A single tyrosine, on a strand of the target, lies where several residues of a small helical binder converge. The target is an N-acetyltransferase domain-containing protein, possibly just one domain of it, and the binder has 63 residues.

Here is the target: MLDIRRASRHDALQTYAIRRQAILWQCTEAYDVALAQAWADVPFTEGYAALVAEHFHLACMGDTIVATGMLDLRSGELGALFVLPAFMGRGIARAMVEHLEGIARAEGLEAVNLDSTLNAAAFYRRCGYIGDALSVYQSPFGLELSCIPMRKVLVEV

And here is the starting binder: SKEEVIATIEELRGRKTDVETFKFLMGAWDYGVIDLEEFEEILEKYPEYAKLYRQAMKQYYTN

Co-folded model of the target and the binder:
């Protein structure tokens, strides 16, 4: 049975491990291998742990954390949607998106936005997100990652 | 301490880029020289580092 709950700071290392595995599994066909590796190797920092504590949710099967997702209620940004490779193809990513959108609606947000990797854009379109413009995220430390900004309006009618 | 970190930031600003000085600040937090509350107080004092912090955190968001 899949259960989705808020993360705490104690979960941060496990979420980082899930992120790393998912990136290395999913992104090497859409991105150069060296770039995917550099993105997966973005270090675990106090800033990352703080992000987990504040915004992350976990999808769990029993005692096993199998996926992450975050929603920043101030910006409306959905991010860090990663599924352990062995658990992919089971609708877990979609369940997390639906869970986070439910929270967004309950909190009164009119829309959710995200920056999709090139390989994930089709998935988000199936979830109702709109966006086809290519953009580039540039970190202050030299990472450059092509992405597709996307948005979903939650207020329907 | 927070005061020592601020003093070092002021010295570095005279001869280093904002990114280089921001790296020092992040390191001070990572190595426990300052805690989260102190880090946030420093970001309030230096909007340029608050901007760099927000930009850096996006590297964890993309999916």
């Amino acid at each position: 049975m899949l259960d989705i709950r808020r993360a705490s700071r104690h979960d941060a290392l496990q979420t980082y491990a899930i992120r790393r595995q998912a990136i290395l599994w999913q992104c090497t066909e859409a991105y150069d291998v060296a770039l995917a590796q550099a993105w997966a190797d973005v270090p675990f920092t106090e800033g990352y742990a703080a992000l987990v504590a504040e915004h992350f949710h976990l999808a769990c099967m029993g005692d096993t954390i199998v996926a992450t997702g975050m929603l920043d209620l101030r910006s409306g940004e959905l991010g860090a949607l990663f599924v352990l490779p062995a658990f992919m193809g089971r609708g877990i990513a979609r369940a997390m998106v639906e869970h986070l959108e439910g929270i967004a609606r309950a909190e009164g947000l009119e829309a959710v936005n995200l920056d999709s990797t090139l390989n994930a854009a089709a998935f988000y379109r199936r979830c109702g997100y709109i966006g086809d413009a290519l953009s580039v995220y540039q970190s202050p430390f030299g990472l450059e990652l092509s992405c597709i900004p996307m948005r979903k309006v939650l207020v329907e009618v | 301490s927070k005061e020592e970190v601020i003093a070092t930031i002021e010295e570095l600003r005279g001869r280093k880029t904002d990114v280089e000085t921001f790296k020092f600040l992040m390191g001070a937090w990572d190595y426990g020289v300052i805690d989260l509350e102190e880090f946030e107080e420093i970001l309030e004092k230096y909007p340029e580092y608050a901007k760099l912090y927000r930009q850096a955190m996006k590297q964890y968001y993309t999916n």

That tyrosine is the target's Y137. The binder's fourth helix runs past it and ends in a short tail, while its second helix meets the target's F141 and the stretch from E46 to A50. Every structure and binding effect we will see is a model prediction, not an experimental finding. Each trial edits the working design, meaning the best so far, and is compared with it.

## Trial 1: K23→V and Q59→I

The binder's K23 rests on the target's F141. Its Q59 packs against V42 and Y137, and hydrogen-bonds through its backbone to R19, W39 and Y137. This variant is predicted to lose a great deal of affinity. It has no reliable pose, so we cannot read its contacts. Branched isoleucine may fit that backbone network poorly, but either edit could be responsible.

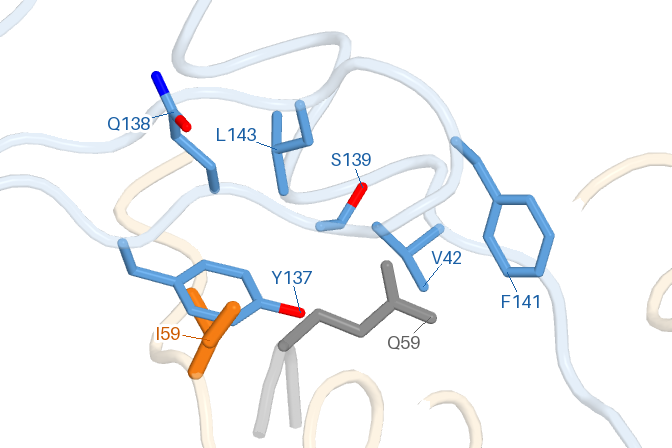
Q59→I overlaid on the working design's pose near the target's V42, Y137 and S139, with the old side chain gray, the new one orange and target residues blue. Each close-up shows one of several predicted models, with close polar atoms joined by dashes; the text goes by what most predictions agree on, which may be fewer bonds.

## Trial 2: Y53→F, Y60→F and N63→F

The binder's Y53 only grazes the target's G47. Y60 packs on V42, Y48 and L51 and hydrogen-bonds to T45 and the P43 backbone. N63 hydrogen-bonds to A80, L81, D115, T117 and Y124. If these edits are made, binding is likely to be far poorer. No trustworthy pose emerges, plausibly because phenylalanine cannot supply the side-chain hydrogen bonds at 60 and 63.

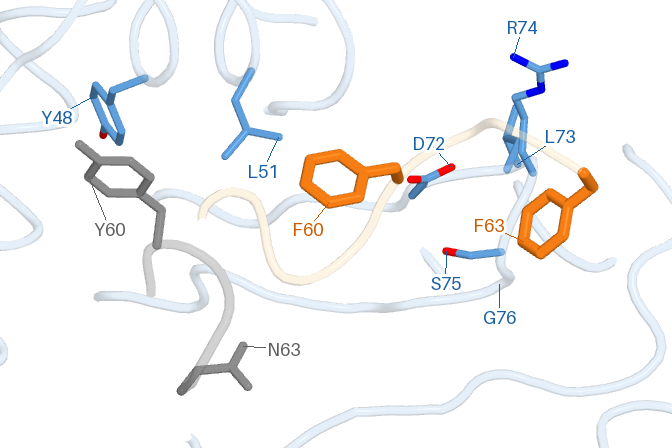
N63→F and Y60→F superimposed on the working design's pose, with target residues including Y48, L51 and D72.

## Trial 3: A56→G and Y60→R

The binder's A56 sits against the target's P140 and F141, and Y60 lies among V42, Y48 and L51. Carrying both edits, the binder is expected to attach much less firmly. Its placement is uncertain. Glycine tends to loosen a helix, and arginine brings charge to a largely nonpolar patch; either could hurt.

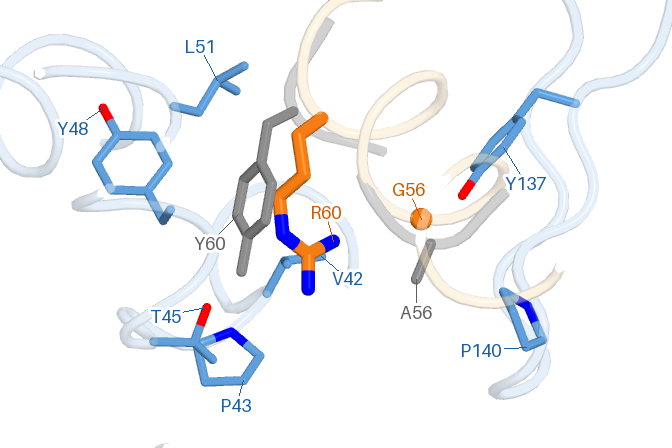
Y60→R and A56→G set on the working design's pose, with the target's V42, Y48, L51 and P140.

## Trial 4: G14→P and T62→I

G14, in a binder loop, has no steady contact with the target. T62, in the tail, packs on the target's W39, D115 and L145. In this mutant, predicted binding is greatly enhanced. I62 now packs on D115 and Y137, and the binder's Y61 gains a hydrogen bond to E77. Isoleucine probably offers the tyrosine ring more nonpolar surface, while proline may stiffen the loop. We cannot divide the credit, and both edits enter the working design.

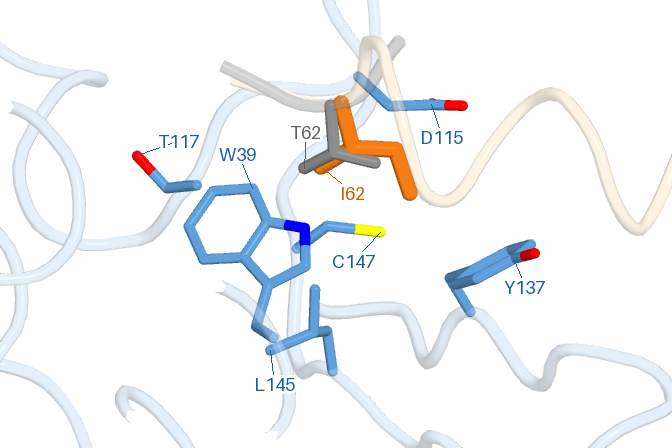
T62→I among the target's W39, D115, Y137 and L145.

## Trial 5: Q55→I and K58→M

The binder's Q55 packs on the target's P140 and hydrogen-bonds to Y137 and the Q138 backbone. K58 forms salt bridges with E77 and D115 and leans on Y137. Next to the working design, this variant is predicted to bind far worse. Both new residues keep some packing, but the Q138 bond and the salt bridges vanish. Nonpolar side chains seem to leave these polar groups without partners.

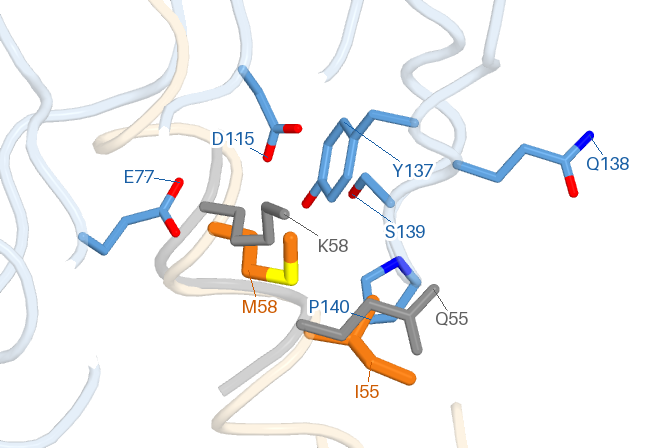
Q55→I and K58→M with the target's E77, D115, Y137, Q138 and P140.

## Trial 6: W29→H

W29, on the binder's second helix, covers the target's E46, G47 and A50. The W29→H variant suffers a large loss of computed affinity. Histidine reaches only E46, and farther away the binder's Q59 loses its bond to R19. A smaller, more polar ring may be a poor cover for this helix surface.

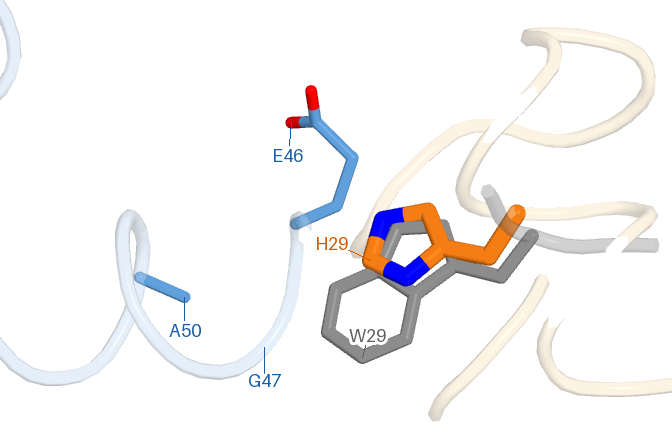
W29→H beside the target's E46, G47 and A50.

## Trial 7: D30→E, Q59→K and I62→G

The binder's D30 hydrogen-bonds to the backbone of the target's E46. Q59 engages R19, W39 and Y137, and I62 packs on D115 and Y137. If all three edits are made, we expect much poorer binding. The model finds no convincing pose. Glycine removes the side chain at 62, and lysine puts positive charge near the target's R19, but these are only suspects.

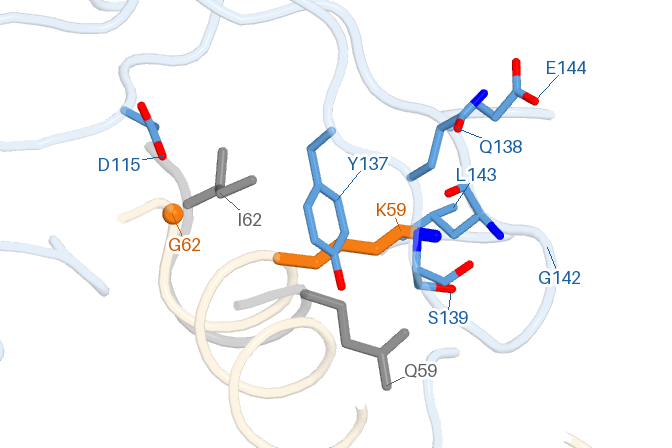
Q59→K and I62→G overlaid on the working design's pose, near the target's D115, Y137 and S139.

## Trial 8: R13→K

R13, on the binder's first helix, makes no lasting contact with the target. Carrying R13→K, the binder should attach with about equal firmness, by prediction. Lysine also stays clear of the target and keeps the charge, which probably explains the indifference. The working design retains R13.

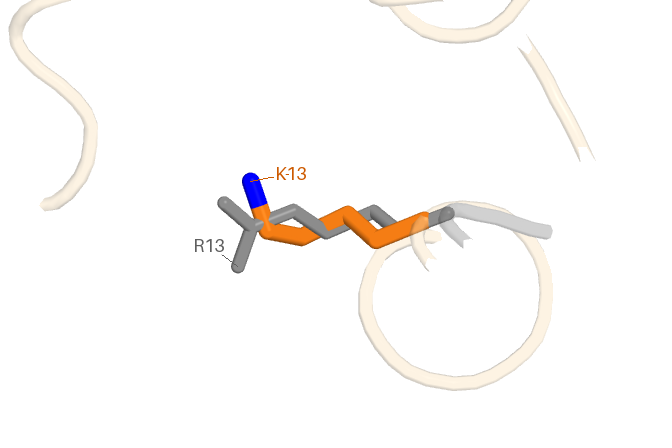
R13→K, with no target residue near enough to draw.

## Trial 9: V19→P, L52→I and K58→R

The binder's V19 brushes the target's P140, L52 packs on it, and K58 pairs with E77 and D115. For this mutant, modelled binding is diminished. Yet P19 reaches F141, I52 still meets P140, and R58 keeps the salt bridges. Elsewhere, the binder's Q59 loses its backbone bonds to R19 and Y137. That disturbance may be the cost, though we cannot pin it on one edit.

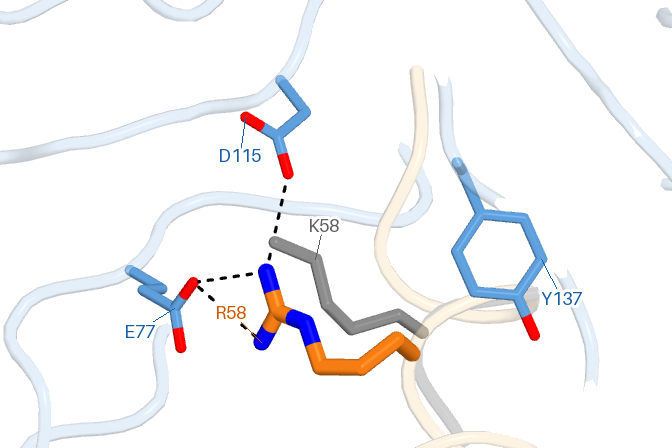
K58→R with the target's E77, D115 and Y137.

## Trial 10: K58→Y

Here the binder's K58 changes alone, from its place between the target's E77, D115 and Y137. Compared with the working design, the K58→Y variant is expected to bind far worse. Tyrosine touches the same residues and even hydrogen-bonds to both acids, but it is neutral, and the binder's Y60 loses its bond to T45. The acidic pair likely wants a positive charge, and the ring's bulk may also unsettle its neighbours.

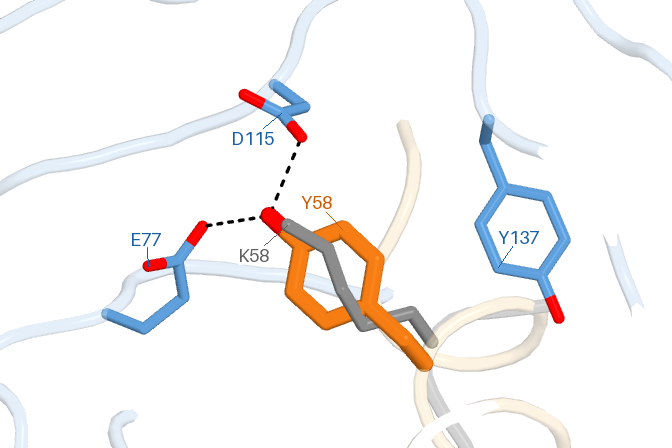
K58→Y alongside the target's E77, D115 and Y137.

## Trial 11: L52→M and Y60→N

The binder's L52 lies on the target's P140. Y60 packs on V42 and Y48 and hydrogen-bonds to R19, P43 and T45. This variant loses much of its predicted affinity. M52 keeps P140, but N60 packs only on L51, and the whole pose shifts. Asparagine looks too short to stand in for tyrosine, although the edit at 52 may contribute.

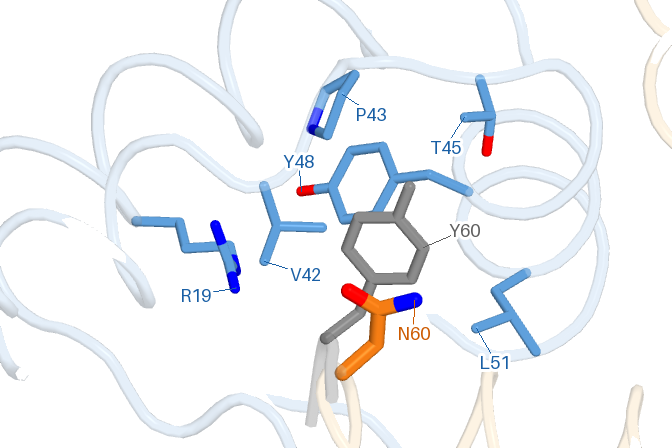
N60 replacing tyrosine in Y60→N, amid the target's R19, V42, P43, T45, Y48 and L51.

## Trial 12: Y61→I

The binder's Y61 packs on the target's L51, M70, E77, G79 and A80. It also hydrogen-bonds to E77 and, backbone to backbone, to A80. If Y61→I is made, binding is predicted to be better. Isoleucine keeps L51, M70, E77 and the backbone bond, while giving up the other contacts. So the hydrogen bond to E77 appears dispensable, and a compact aliphatic group may sit more comfortably by leucine and methionine. The edit is carried forward.

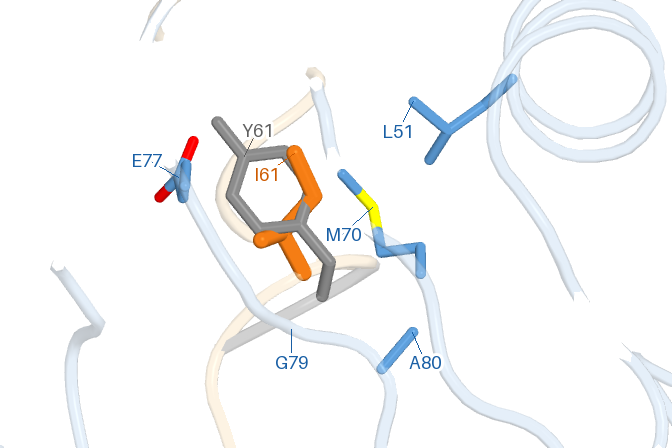
Y61→I with the target's L51, M70, E77, G79 and A80.

## Trial 13: T21→V, F22→L and Y31→R

All three lie on the binder's second helix, where F22 packs on the target's F141 and the other two have no steady target contact. With these edits, the binder is modelled to attach more firmly. L22 stays on F141, joined now by the binder's V19 and M26, and Q59 gains a hydrogen bond to S139. Perhaps the smaller leucine lets its neighbours close around the ring, though V21 and R31 could act indirectly. All three join the working design.

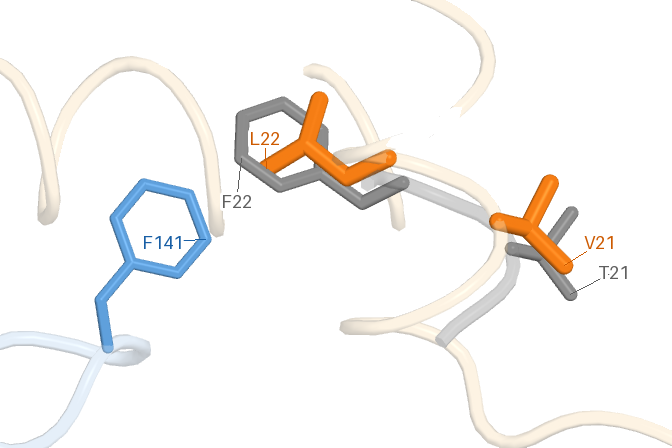
F22→L and T21→V, with the target's F141.

## Trial 14: K23→Q and M26→E

The binder's K23 and M26 both pack on the target's F141. In the double mutant, computed binding is weakened. Q23 holds its contact, but E26 hardly reaches the ring, and the binder's L22 slips off it too. A carboxylate is probably a poor partner for phenylalanine, though this trial cannot separate the edits.

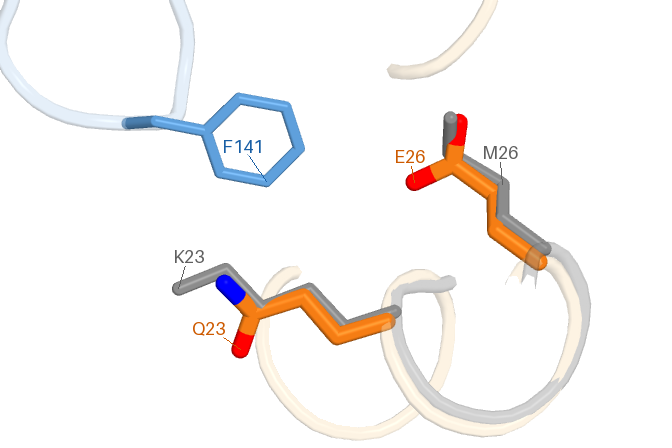
K23→Q and M26→E around the target's F141.

## Trial 15: W29→F

We return to the binder's W29, spread over the target's E46, G47 and A50. Beside the working design, the W29→F variant is predicted to bind about equally well. Phenylalanine touches only E46, and the binder's L36 picks up A50. Histidine gave the same local pattern in an earlier design, so these contacts do not explain the difference; a more hydrophobic ring may be what counts. W29 stays.

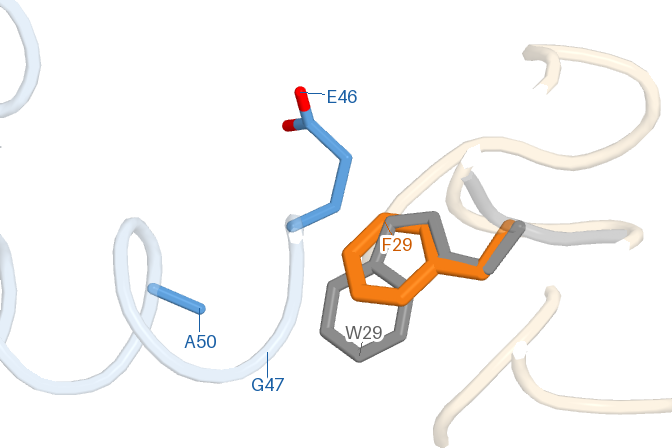
W29→F next to the target's E46, G47 and A50.

## Trial 16: I61→V

The binder's I61 packs on the target's L51, M70 and E77. The I61→V variant roughly keeps its predicted affinity. Valine lets go of L51 but retains M70, E77 and the backbone bond to A80, while the binder's N63 gains a backbone bond to L81. Either branched side chain seems adequate, and the working design keeps isoleucine.

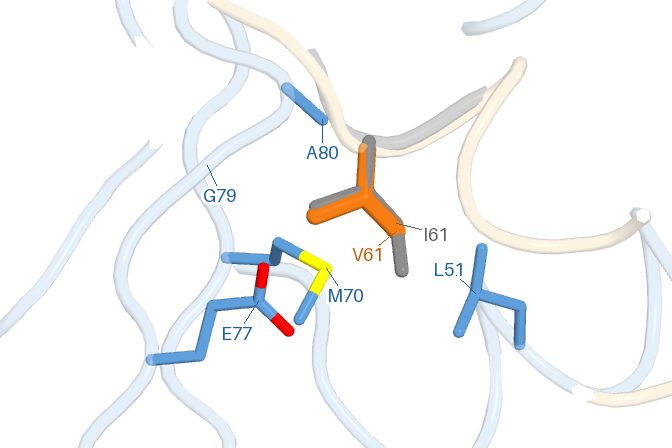
I61→V among the target's L51, M70, E77 and A80.

## Trial 17: A56→T

The binder's A56 touches the target's P140 and F141, and its backbone bonds to Y137. If A56→T is made, binding is likely to be comparable. Threonine keeps F141 and Y137 but loses P140, and the binder's Q59 drops its bond to S139. There appears to be room for a slightly larger residue, without benefit, so alanine remains.

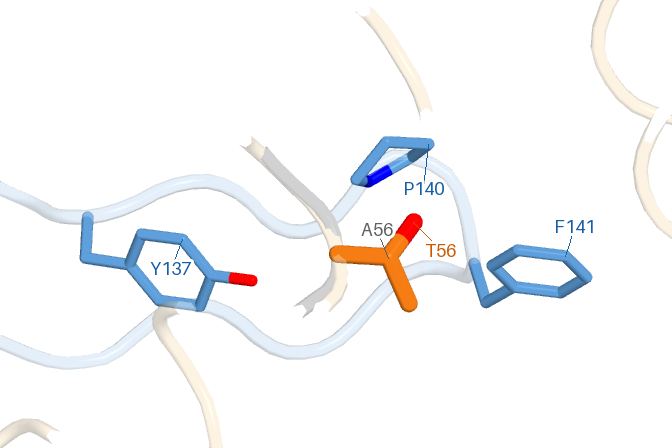
A56→T with the target's Y137, P140 and F141.

## Trial 18: D30→N and K58→P

The binder's D30 packs on the target's T45 and bonds to the E46 backbone, while K58 bridges E77 and D115. Carrying these edits, the binder is predicted to attach far less firmly. No dependable pose is found. Proline removes the charge and probably distorts the fourth helix, making it the likelier cause, though D30→N is not tested alone.

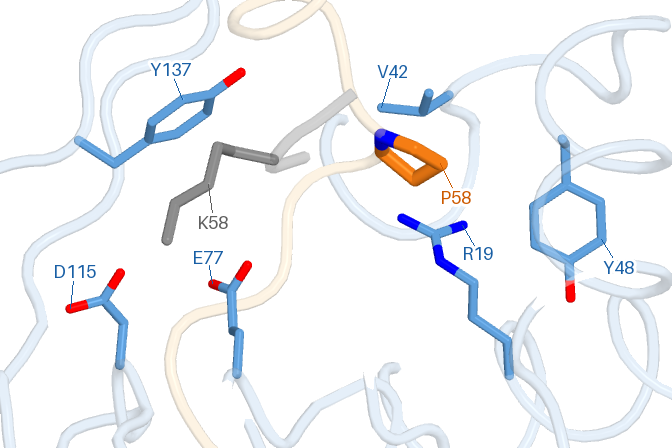
K58→P placed on the working design's pose, near the target's E77, D115 and Y137.

## What this target wants

The best design is the one from trial 13, carrying G14→P, T21→V, F22→L, Y31→R, Y61→I and T62→I. It is predicted to bind far better than the start, and its interface is modelled with confidence.

Its sequence is: SKEEVIATIEELRPRKTDVEVLKFLMGAWDRGVIDLEEFEEILEKYPEYAKLYRQAMKQYIIN

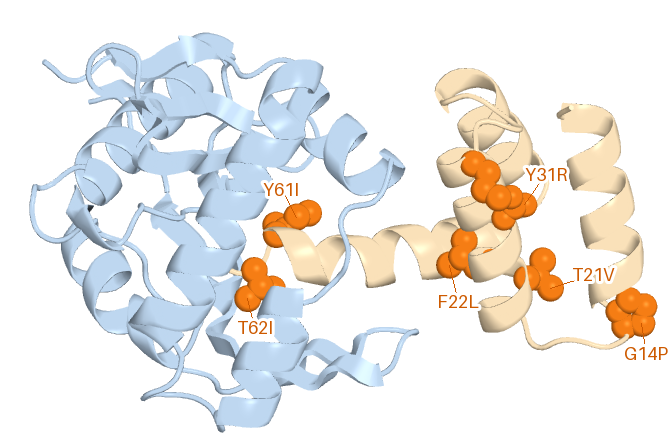
The final complex, with the target pale blue, the binder pale orange and side chains that differ from the start as orange spheres.

The predictions favor a binder anchored by the end of its fourth helix and its tail. Position 58 wants a positive charge for the target's E77 and D115, with lysine the best supported. Position 61 favors isoleucine or valine beside M70, and isoleucine at 62, against Y137, belongs to the pair of edits with the largest predicted gain. Tyrosine at 60 and the amides Q55, Q59 and N63 supply hydrogen bonds and look worth keeping, although each is changed only in company.

On the second helix, the predictions favor nonpolar surface around the target's F141, from V19, L22, M26 and the stem of K23, helped by a small residue at 56 on the fourth helix. Position 29 suits a hydrophobic aromatic ring, tryptophan or phenylalanine.

The clearest things to avoid are histidine at 29 and tyrosine at 58. Combined edits also argue against other neutral residues at 58, an acid at 26, and glycine or proline in the fourth helix.